Client: The target is a DUF6894 domain-containing protein from Sphingomonadaceae, with this sequence: MPRYYFHVEDGQSYTDLQGTELDDLQAARRQAVRFAGSLLADQPEQFWGAGEWTMNVADEEGRTLFTLSFHASGPAEESKVGDTAHSR

The starting binder is a nanobody, numbered sequentially along its chain: QVQLVESGGGLVQAGGSLRLSCAASGSISIFIEMGWYRQAPGKQRELVAAIRLSGKINYADSVKGRFTLSRDNAKNTVYLQMNSLKPEDTAVYYCNVDTPGEYWGQGTQVTVSS

Structure prediction before any mutation:
Amino acid sequence: MPRYYFHVEDGQSYTDLQGTELDDLQAARRQAVRFAGSLLADQPEQFWGAGEWTMNVADEEGRTLFTLSFHASGPAEESKVGDTAHSR
Amino acid sequence: QVQLVESGGGLVQAGGSLRLSCAASGSISIFIEMGWYRQAPGKQRELVAAIRLSGKINYADSVKGRFTLSRDNAKNTVYLQMNSLKPEDTAVYYCNVDTPGEYWGQGTQVTVSS
Repeated sequence: MPRYYFHVEDGQSYTDLQGTELDDLQAARRQAVRFAGSLLADQPEQFWGAGEWTMNVADEEGRTLFTLSFHASGPAEESKVGDTAHSR
Repeated sequence: QVQLVESGGGLVQAGGSLRLSCAASGSISIFIEMGWYRQAPGKQRELVAAIRLSGKINYADSVKGRFTLSRDNAKNTVYLQMNSLKPEDTAVYYCNVDTPGEYWGQGTQVTVSS
């Protein structure tokens, strides 16, 4: 079975030295989503501290197969529209 | 490949104590959960205690106040301190680590006699 490596960046680097044997790339994609969701849910404040969360999934040769990213953006470009209006 | 080795099981009288250890053969720097499950004959495997990467620990209601889960500083070993043991605690206890892969130990027998 192919071996996949799940590396995480959340303000700290977590390098997966062990890897996981999974049936195929589709299995690796499902596990990546499950793992990402679980880590984000466990420490939601960690996400806001770093501002970006990524998981890089690689093969045995270290080649990136795909990357998951979790990113927040705000409405900063629209902040001025209502700031001067008087609310009564 | 990560292998998990449980130890510390055995026969003990009701009211006694045991300490289970689970040592991982490889480095586990990131994980969803690590902990212990148990299975009595003819029953389904059930959670006993698990710790998440955040440090949050969940205990089964039946063991709260009696069992304590801990990790050592190296983070490759988890312990289950079992106090005030009851015959109902008799089971095979399995170590479990949930990562991108899921790993189980072979199990260690705990038998509590009246």

Consultant: All structures and binding outcomes here are computed predictions, not measurements.

Client: Binder Ser29, in CDR1, only grazes target Tyr14 and Thr15. Where does Ser29Thr land relative to the starting design?

Consultant: On par in the predictions, so it is not kept. Thr29 hydrogen-bonds to the backbone of target Thr15, and binder Ile30 and Leu53 reach target Asp16 and Tyr14. These additions along a target loop apparently count for little by themselves.

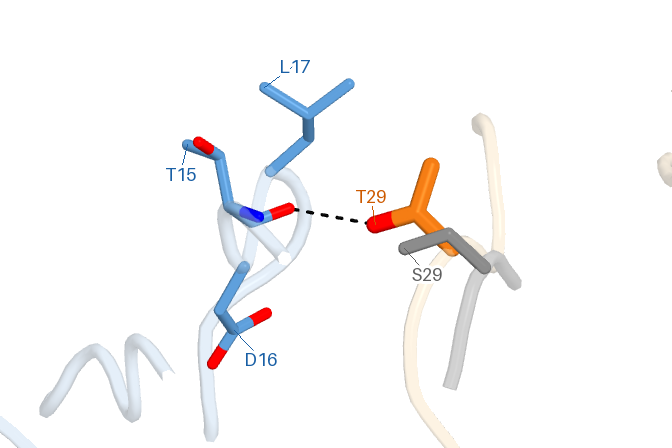
Ser29Thr beside target Thr15, Asp16 and Leu17, with the old side chain gray, the new one orange and target residues blue. In every panel, a dashed line is a polar contact in that particular model; only those that persist from model to model count as bonds in the text.

Client: Binder Lys56, in CDR2, has no lasting contact with the target. Does Lys56Arg strengthen binding?

Consultant: No, predicted binding stays about the same, and Lys56 remains. Arginine forms a salt bridge with target Asp42, but binder Arg52 already pairs with that carboxylate, so another positive charge may be redundant.

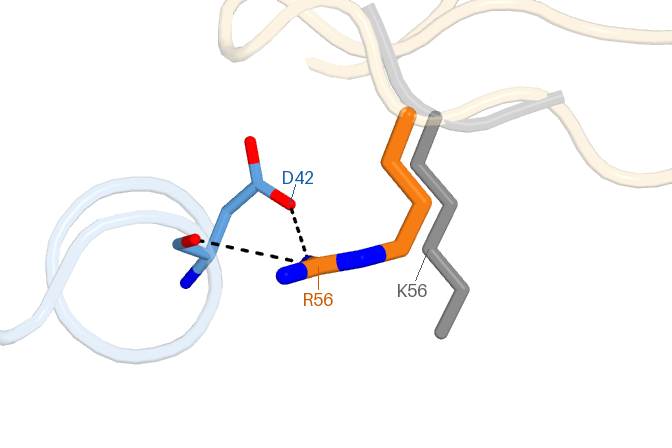
Lys56Arg with target Asp42.

Client: Binder Thr99, in CDR3, makes a backbone hydrogen bond with target Arg34. If the binder carried Thr99Ile, would binding get stronger?

Consultant: No, it is predicted to weaken sharply, with no reliable bound arrangement. Isoleucine keeps threonine's branching but is larger and lacks the hydroxyl. A backbone bond does not explain the loss, though threonine may help shape the loop that presents it.

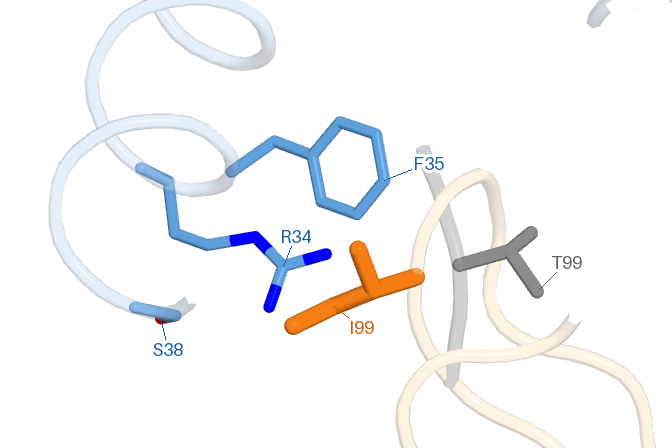
Thr99Ile, overlaid on the earlier design's pose, with target Arg34, Phe35 and Ser38.

Client: Binder Phe31, in CDR1, brushes target Phe35 and Leu39. Where does Phe31Ile land?

Consultant: Far below the starting design, with no dependable complex predicted. Such light contact hardly accounts for that. The aromatic ring may support the binder's own loop structure.

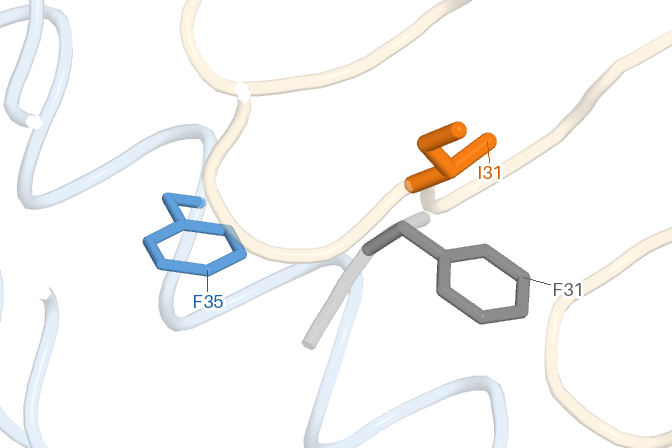
Phe31Ile with target Phe35.

Client: In CDR1, binder Ser27 skims target Gln18, while Ile32 rests on target Phe35 and Ser38. Do Ser27Glu and Ile32Leu together strengthen binding?

Consultant: No, modelled binding is about the same, and neither is kept. Glu27 lies against target Leu17, and binder Ser29 gains a hydrogen bond to the backbone of target Thr15. Leu32 covers the same helix residues as isoleucine, suggesting that either hydrophobic shape can fit.

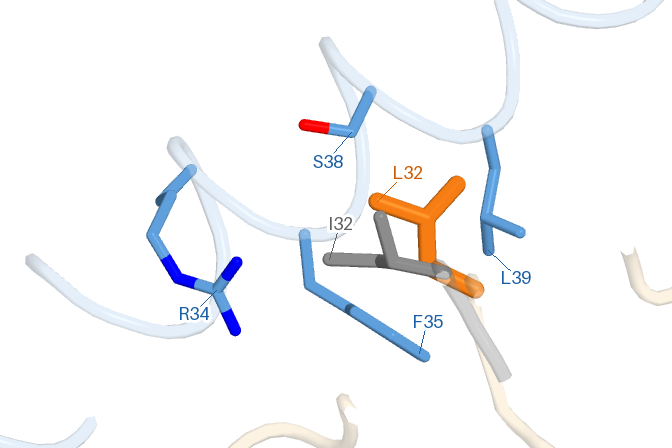
Ile32Leu with target Arg34, Phe35, Ser38 and Leu39.

Client: Binder Asp98, in CDR3, forms a salt bridge with target Arg34. Would Asp98Tyr make binding stronger?

Consultant: No, the prediction is far weaker and gives no trustworthy placement. Tyrosine removes the negative charge and adds a bulky ring, so it probably costs the binder an anchor on the target helix.

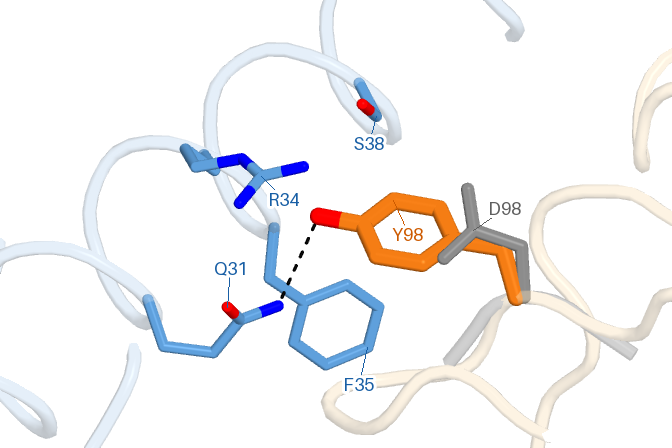
Asp98Tyr with target Gln31, Arg34, Phe35 and Ser38.

Client: Binder Arg52, in CDR2, lies against target Asp42 and forms a salt bridge with it. Where does Arg52Lys land when combined with Ser29Thr, at that lightly touching CDR1 position?

Consultant: Above the starting design in the predictions, making it the best design so far, and both mutations carry forward. Lys52 stays against target Asp42 without the salt bridge. Thr29 bonds to the backbone of target Thr15 and touches Leu17, while binder Ser27, Ile30 and Leu53 pick up target Gln18, Asp16 and Tyr14, respectively. Ser29Thr alone is neutral, so the gain may come from the lysine or from the combination.

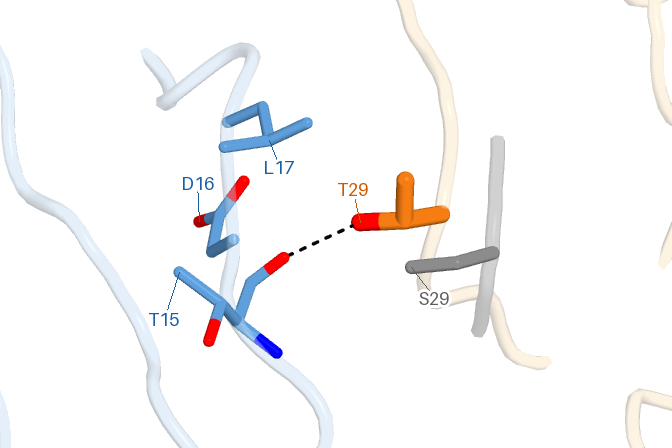
Ser29Thr with target Thr15, Asp16 and Leu17.

Client: Binder Ile30, in CDR1, now sits against target Val8, Tyr14, Asp16, Phe35 and Leu39. Does Ile30Leu strengthen binding?

Consultant: Yes, predicted binding strengthens, and this becomes the best design so far. Leu30 rests on target Val8, Tyr14 and Phe35. Binder Leu53 trades its contact with target Tyr14 for a backbone hydrogen bond with Asp42, and binder Thr29 lets go of target Thr15 and Leu17. Contacts are lost overall, so leucine's different branching may simply seat the binder better in this hydrophobic patch between strand, loop and helix.

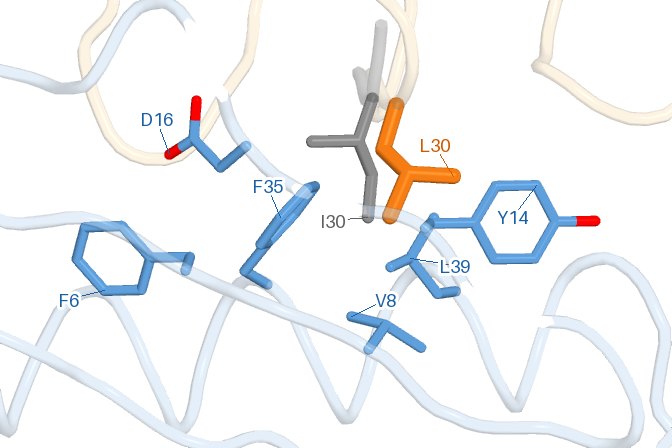
Ile30Leu with target Phe6, Val8, Tyr14, Asp16, Phe35 and Leu39.

Client: Binder Gly26, in CDR1, just reaches target Gln18. If it became Gly26Ser, would binding get stronger?

Consultant: No, it is expected to weaken greatly, and no convincing complex emerges. The faint contact offers little explanation. Glycine allows backbone angles that other residues resist, and CDR1 may need that freedom.

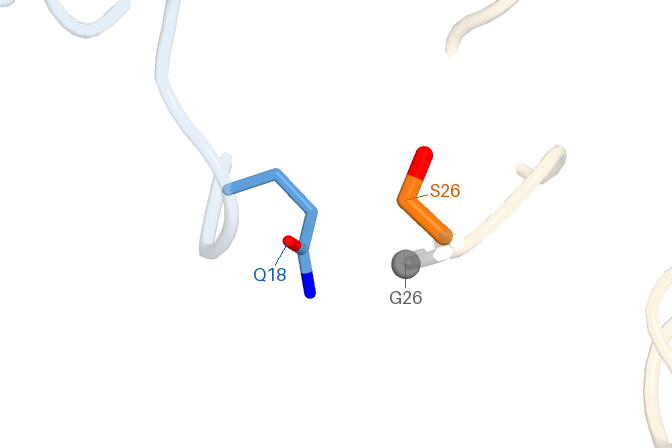
Gly26Ser with target Gln18.

Client: Back at binder Phe31, with its glancing contact on target Phe35 and Leu39, where does Phe31Leu land?

Consultant: Far below the best design so far, again without a reliable predicted pose. Neither leucine nor isoleucine replaces the ring, which suggests that its size or flat shape matters beyond being hydrophobic.

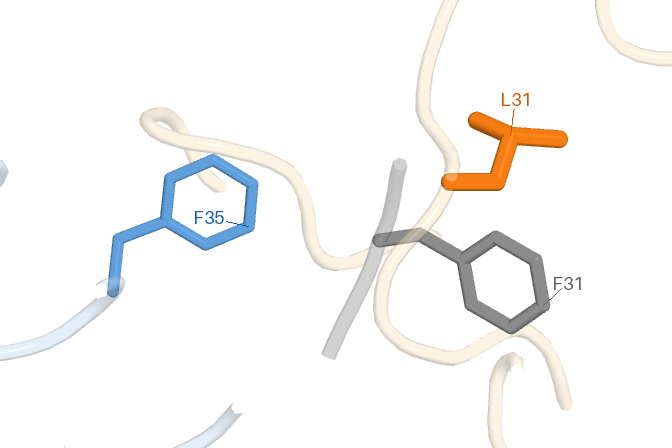
Phe31Leu, overlaid on the earlier design's pose, with target Phe35.

Client: Binder Ile32 rests on target Phe35 and Ser38, and binder Pro100, in CDR3, on target Phe6, Thr20 and Phe35. Do Ile32Gln and Pro100Ser strengthen binding?

Consultant: No, computed binding is much weaker, and the placement becomes uncertain. Both put polar groups beside target Phe35, where burying them may be costly. Their individual shares cannot be separated.

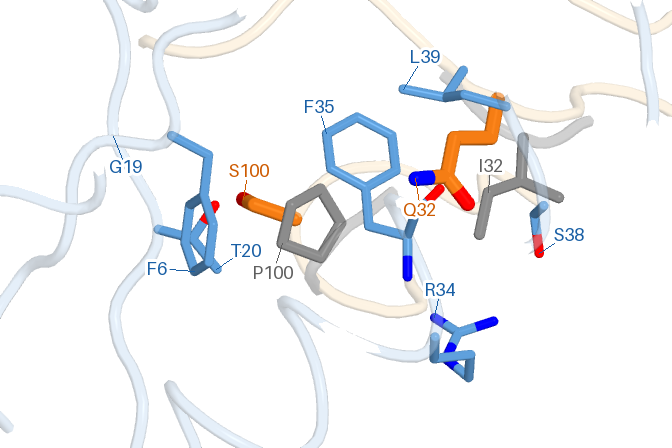
Pro100Ser and Ile32Gln, overlaid on the earlier design's pose, with target Phe6, Thr20, Phe35 and Ser38.

Client: Binder Tyr103, in CDR3, makes only slight contact with target Thr20. Would Tyr103Ala make binding stronger?

Consultant: No, it would be far weaker by prediction, with no well-defined complex. That contact seems too small to be the cause. The ring may instead brace CDR3 against the rest of the nanobody.

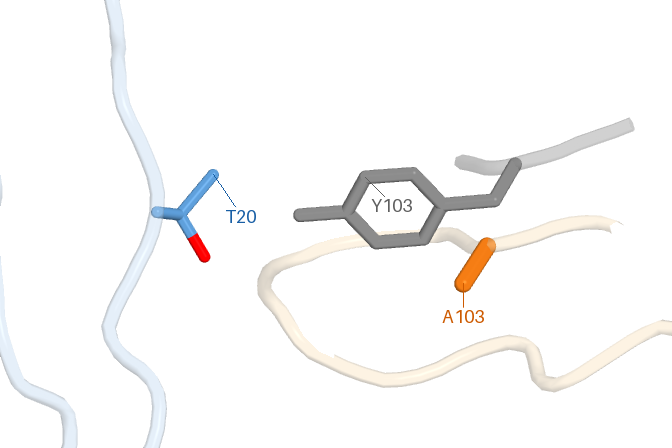
Tyr103Ala with target Thr20.

Client: Binder Leu30 sits on target Val8, Tyr14 and Phe35. Where does Leu30Trp land?

Consultant: Far below the best design so far in predicted binding. Tryptophan touches target Tyr14, Asp16 and Phe35 but misses Val8, and binder Leu53 loses its backbone bond with target Asp42. The large ring probably cannot settle as deeply as leucine or isoleucine, and shifts the binder.

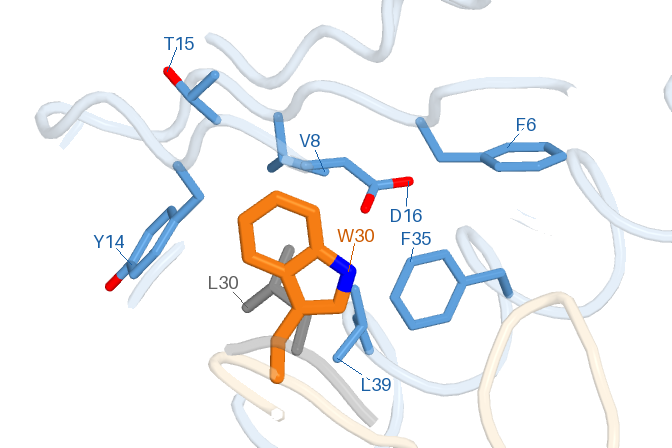
Leu30Trp with target Val8, Tyr14, Asp16, Phe35 and Leu39.

Client: Binder Pro100 lies against target Phe6, Thr20 and Phe35. Does Pro100Ala strengthen binding?

Consultant: Yes, the model predicts stronger binding, so this is now the best design so far. Ala100 keeps target Phe6 and Phe35, leaves Thr20, and makes a backbone hydrogen bond with Gln31, as proline does in the starting design. Binder Thr99 also comes to rest on target Phe35. A smaller, less constrained residue that remains nonpolar may let CDR3 settle closer to the helix.

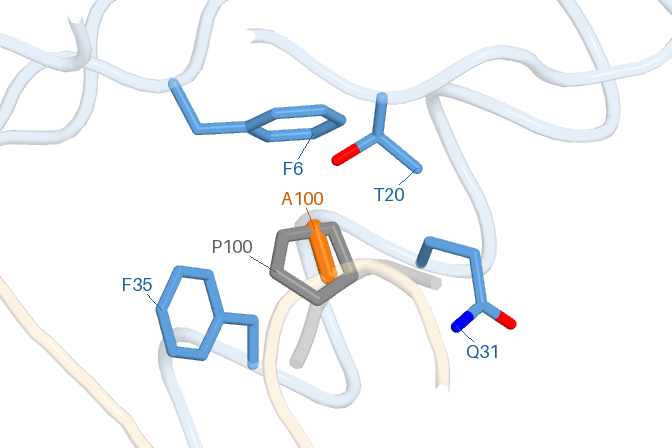
Pro100Ala with target Phe6, Thr20, Gln31 and Phe35.

Client: Binder Lys56 now hydrogen-bonds to the backbone of target Asp42, and binder Tyr103 grazes target Gly19 and Thr20. With Lys56Arg and Tyr103Ser, would binding get stronger?

Consultant: No, predicted binding drops steeply. Arg56 forms a salt bridge with target Asp42, while Ser103 has no consistent target contact. The earlier single mutations at these positions make the missing tyrosine ring the likelier cause, but the binder has changed since then, and this pair does not isolate it.

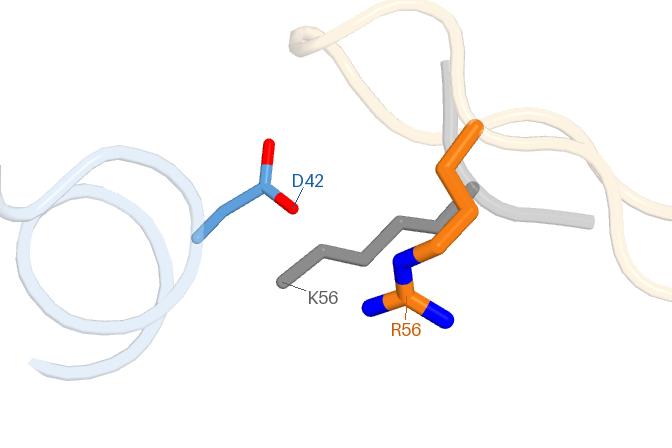
Lys56Arg with target Asp42.

Client: Binder Thr99 has its backbone bond with target Arg34 and leans on Phe35. Where does Thr99Asn land?

Consultant: Far below the best design so far, with no credible bound arrangement predicted. Polar asparagine does no better at preserving the complex than hydrophobic isoleucine, so the position may need threonine's particular combination of compact branching and a hydroxyl.

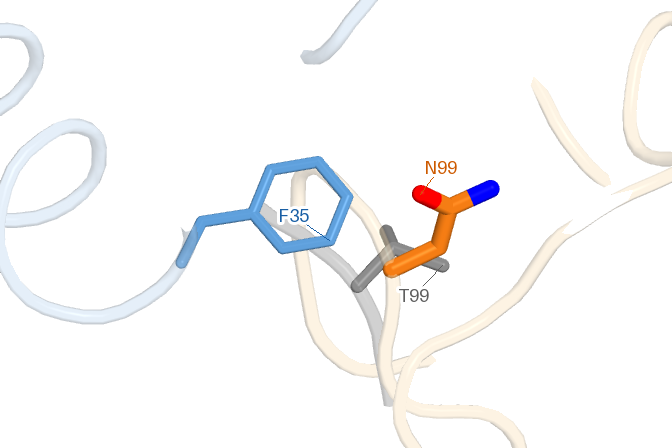
Thr99Asn, overlaid on the earlier design's pose, with target Phe35.

Client: Which design is best overall?

Consultant: The one carrying Ser29Thr, Ile30Leu, Arg52Lys and Pro100Ala. It has a confidently modelled interface and is predicted to bind far better than the start. Its sequence is: QVQLVESGGGLVQAGGSLRLSCAASGSITLFIEMGWYRQAPGKQRELVAAIKLSGKINYADSVKGRFTLSRDNAKNTVYLQMNSLKPEDTAVYYCNVDTAGEYWGQGTQVTVSS

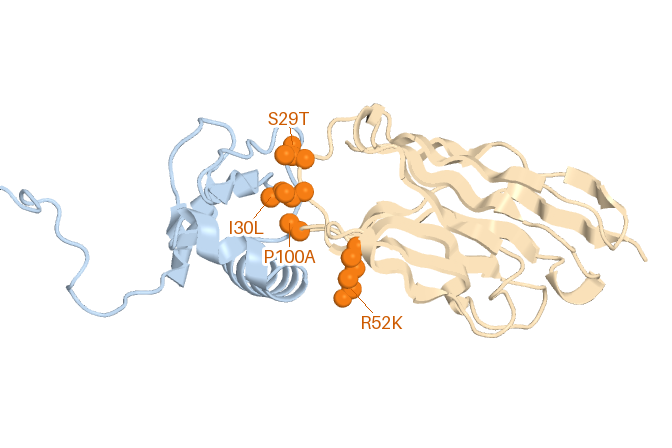
The whole final complex, with the target pale blue, the binder pale orange and side chains that differ from the start as orange spheres.

Client: What does this target want from a binder?

Consultant: The predictions favor small to medium nonpolar side chains on the patch around target Phe35. In the final complex, binder Leu30 covers target Val8, Tyr14 and Leu39, Ile32 covers Phe35 and Ser38, and Ala100 covers Phe6 and Phe35. Leucine also appears acceptable at binder position 32.

Polar contacts flank that patch. Target Arg34 takes a salt bridge from binder Asp98 and a backbone bond from Thr99, favoring an acid and a threonine there. Target Asp42 takes hydrogen bonds from binder Leu53, Ser54 and Lys56, with Lys52 alongside, and does not appear to need a salt bridge.

The predictions argue against tryptophan at binder position 30, tyrosine at 98, isoleucine or asparagine at 99, and making 32 and 100 polar together. They also favor keeping binder Gly26, Phe31 and Tyr103, which hardly touch the target but may hold the binding loops in shape.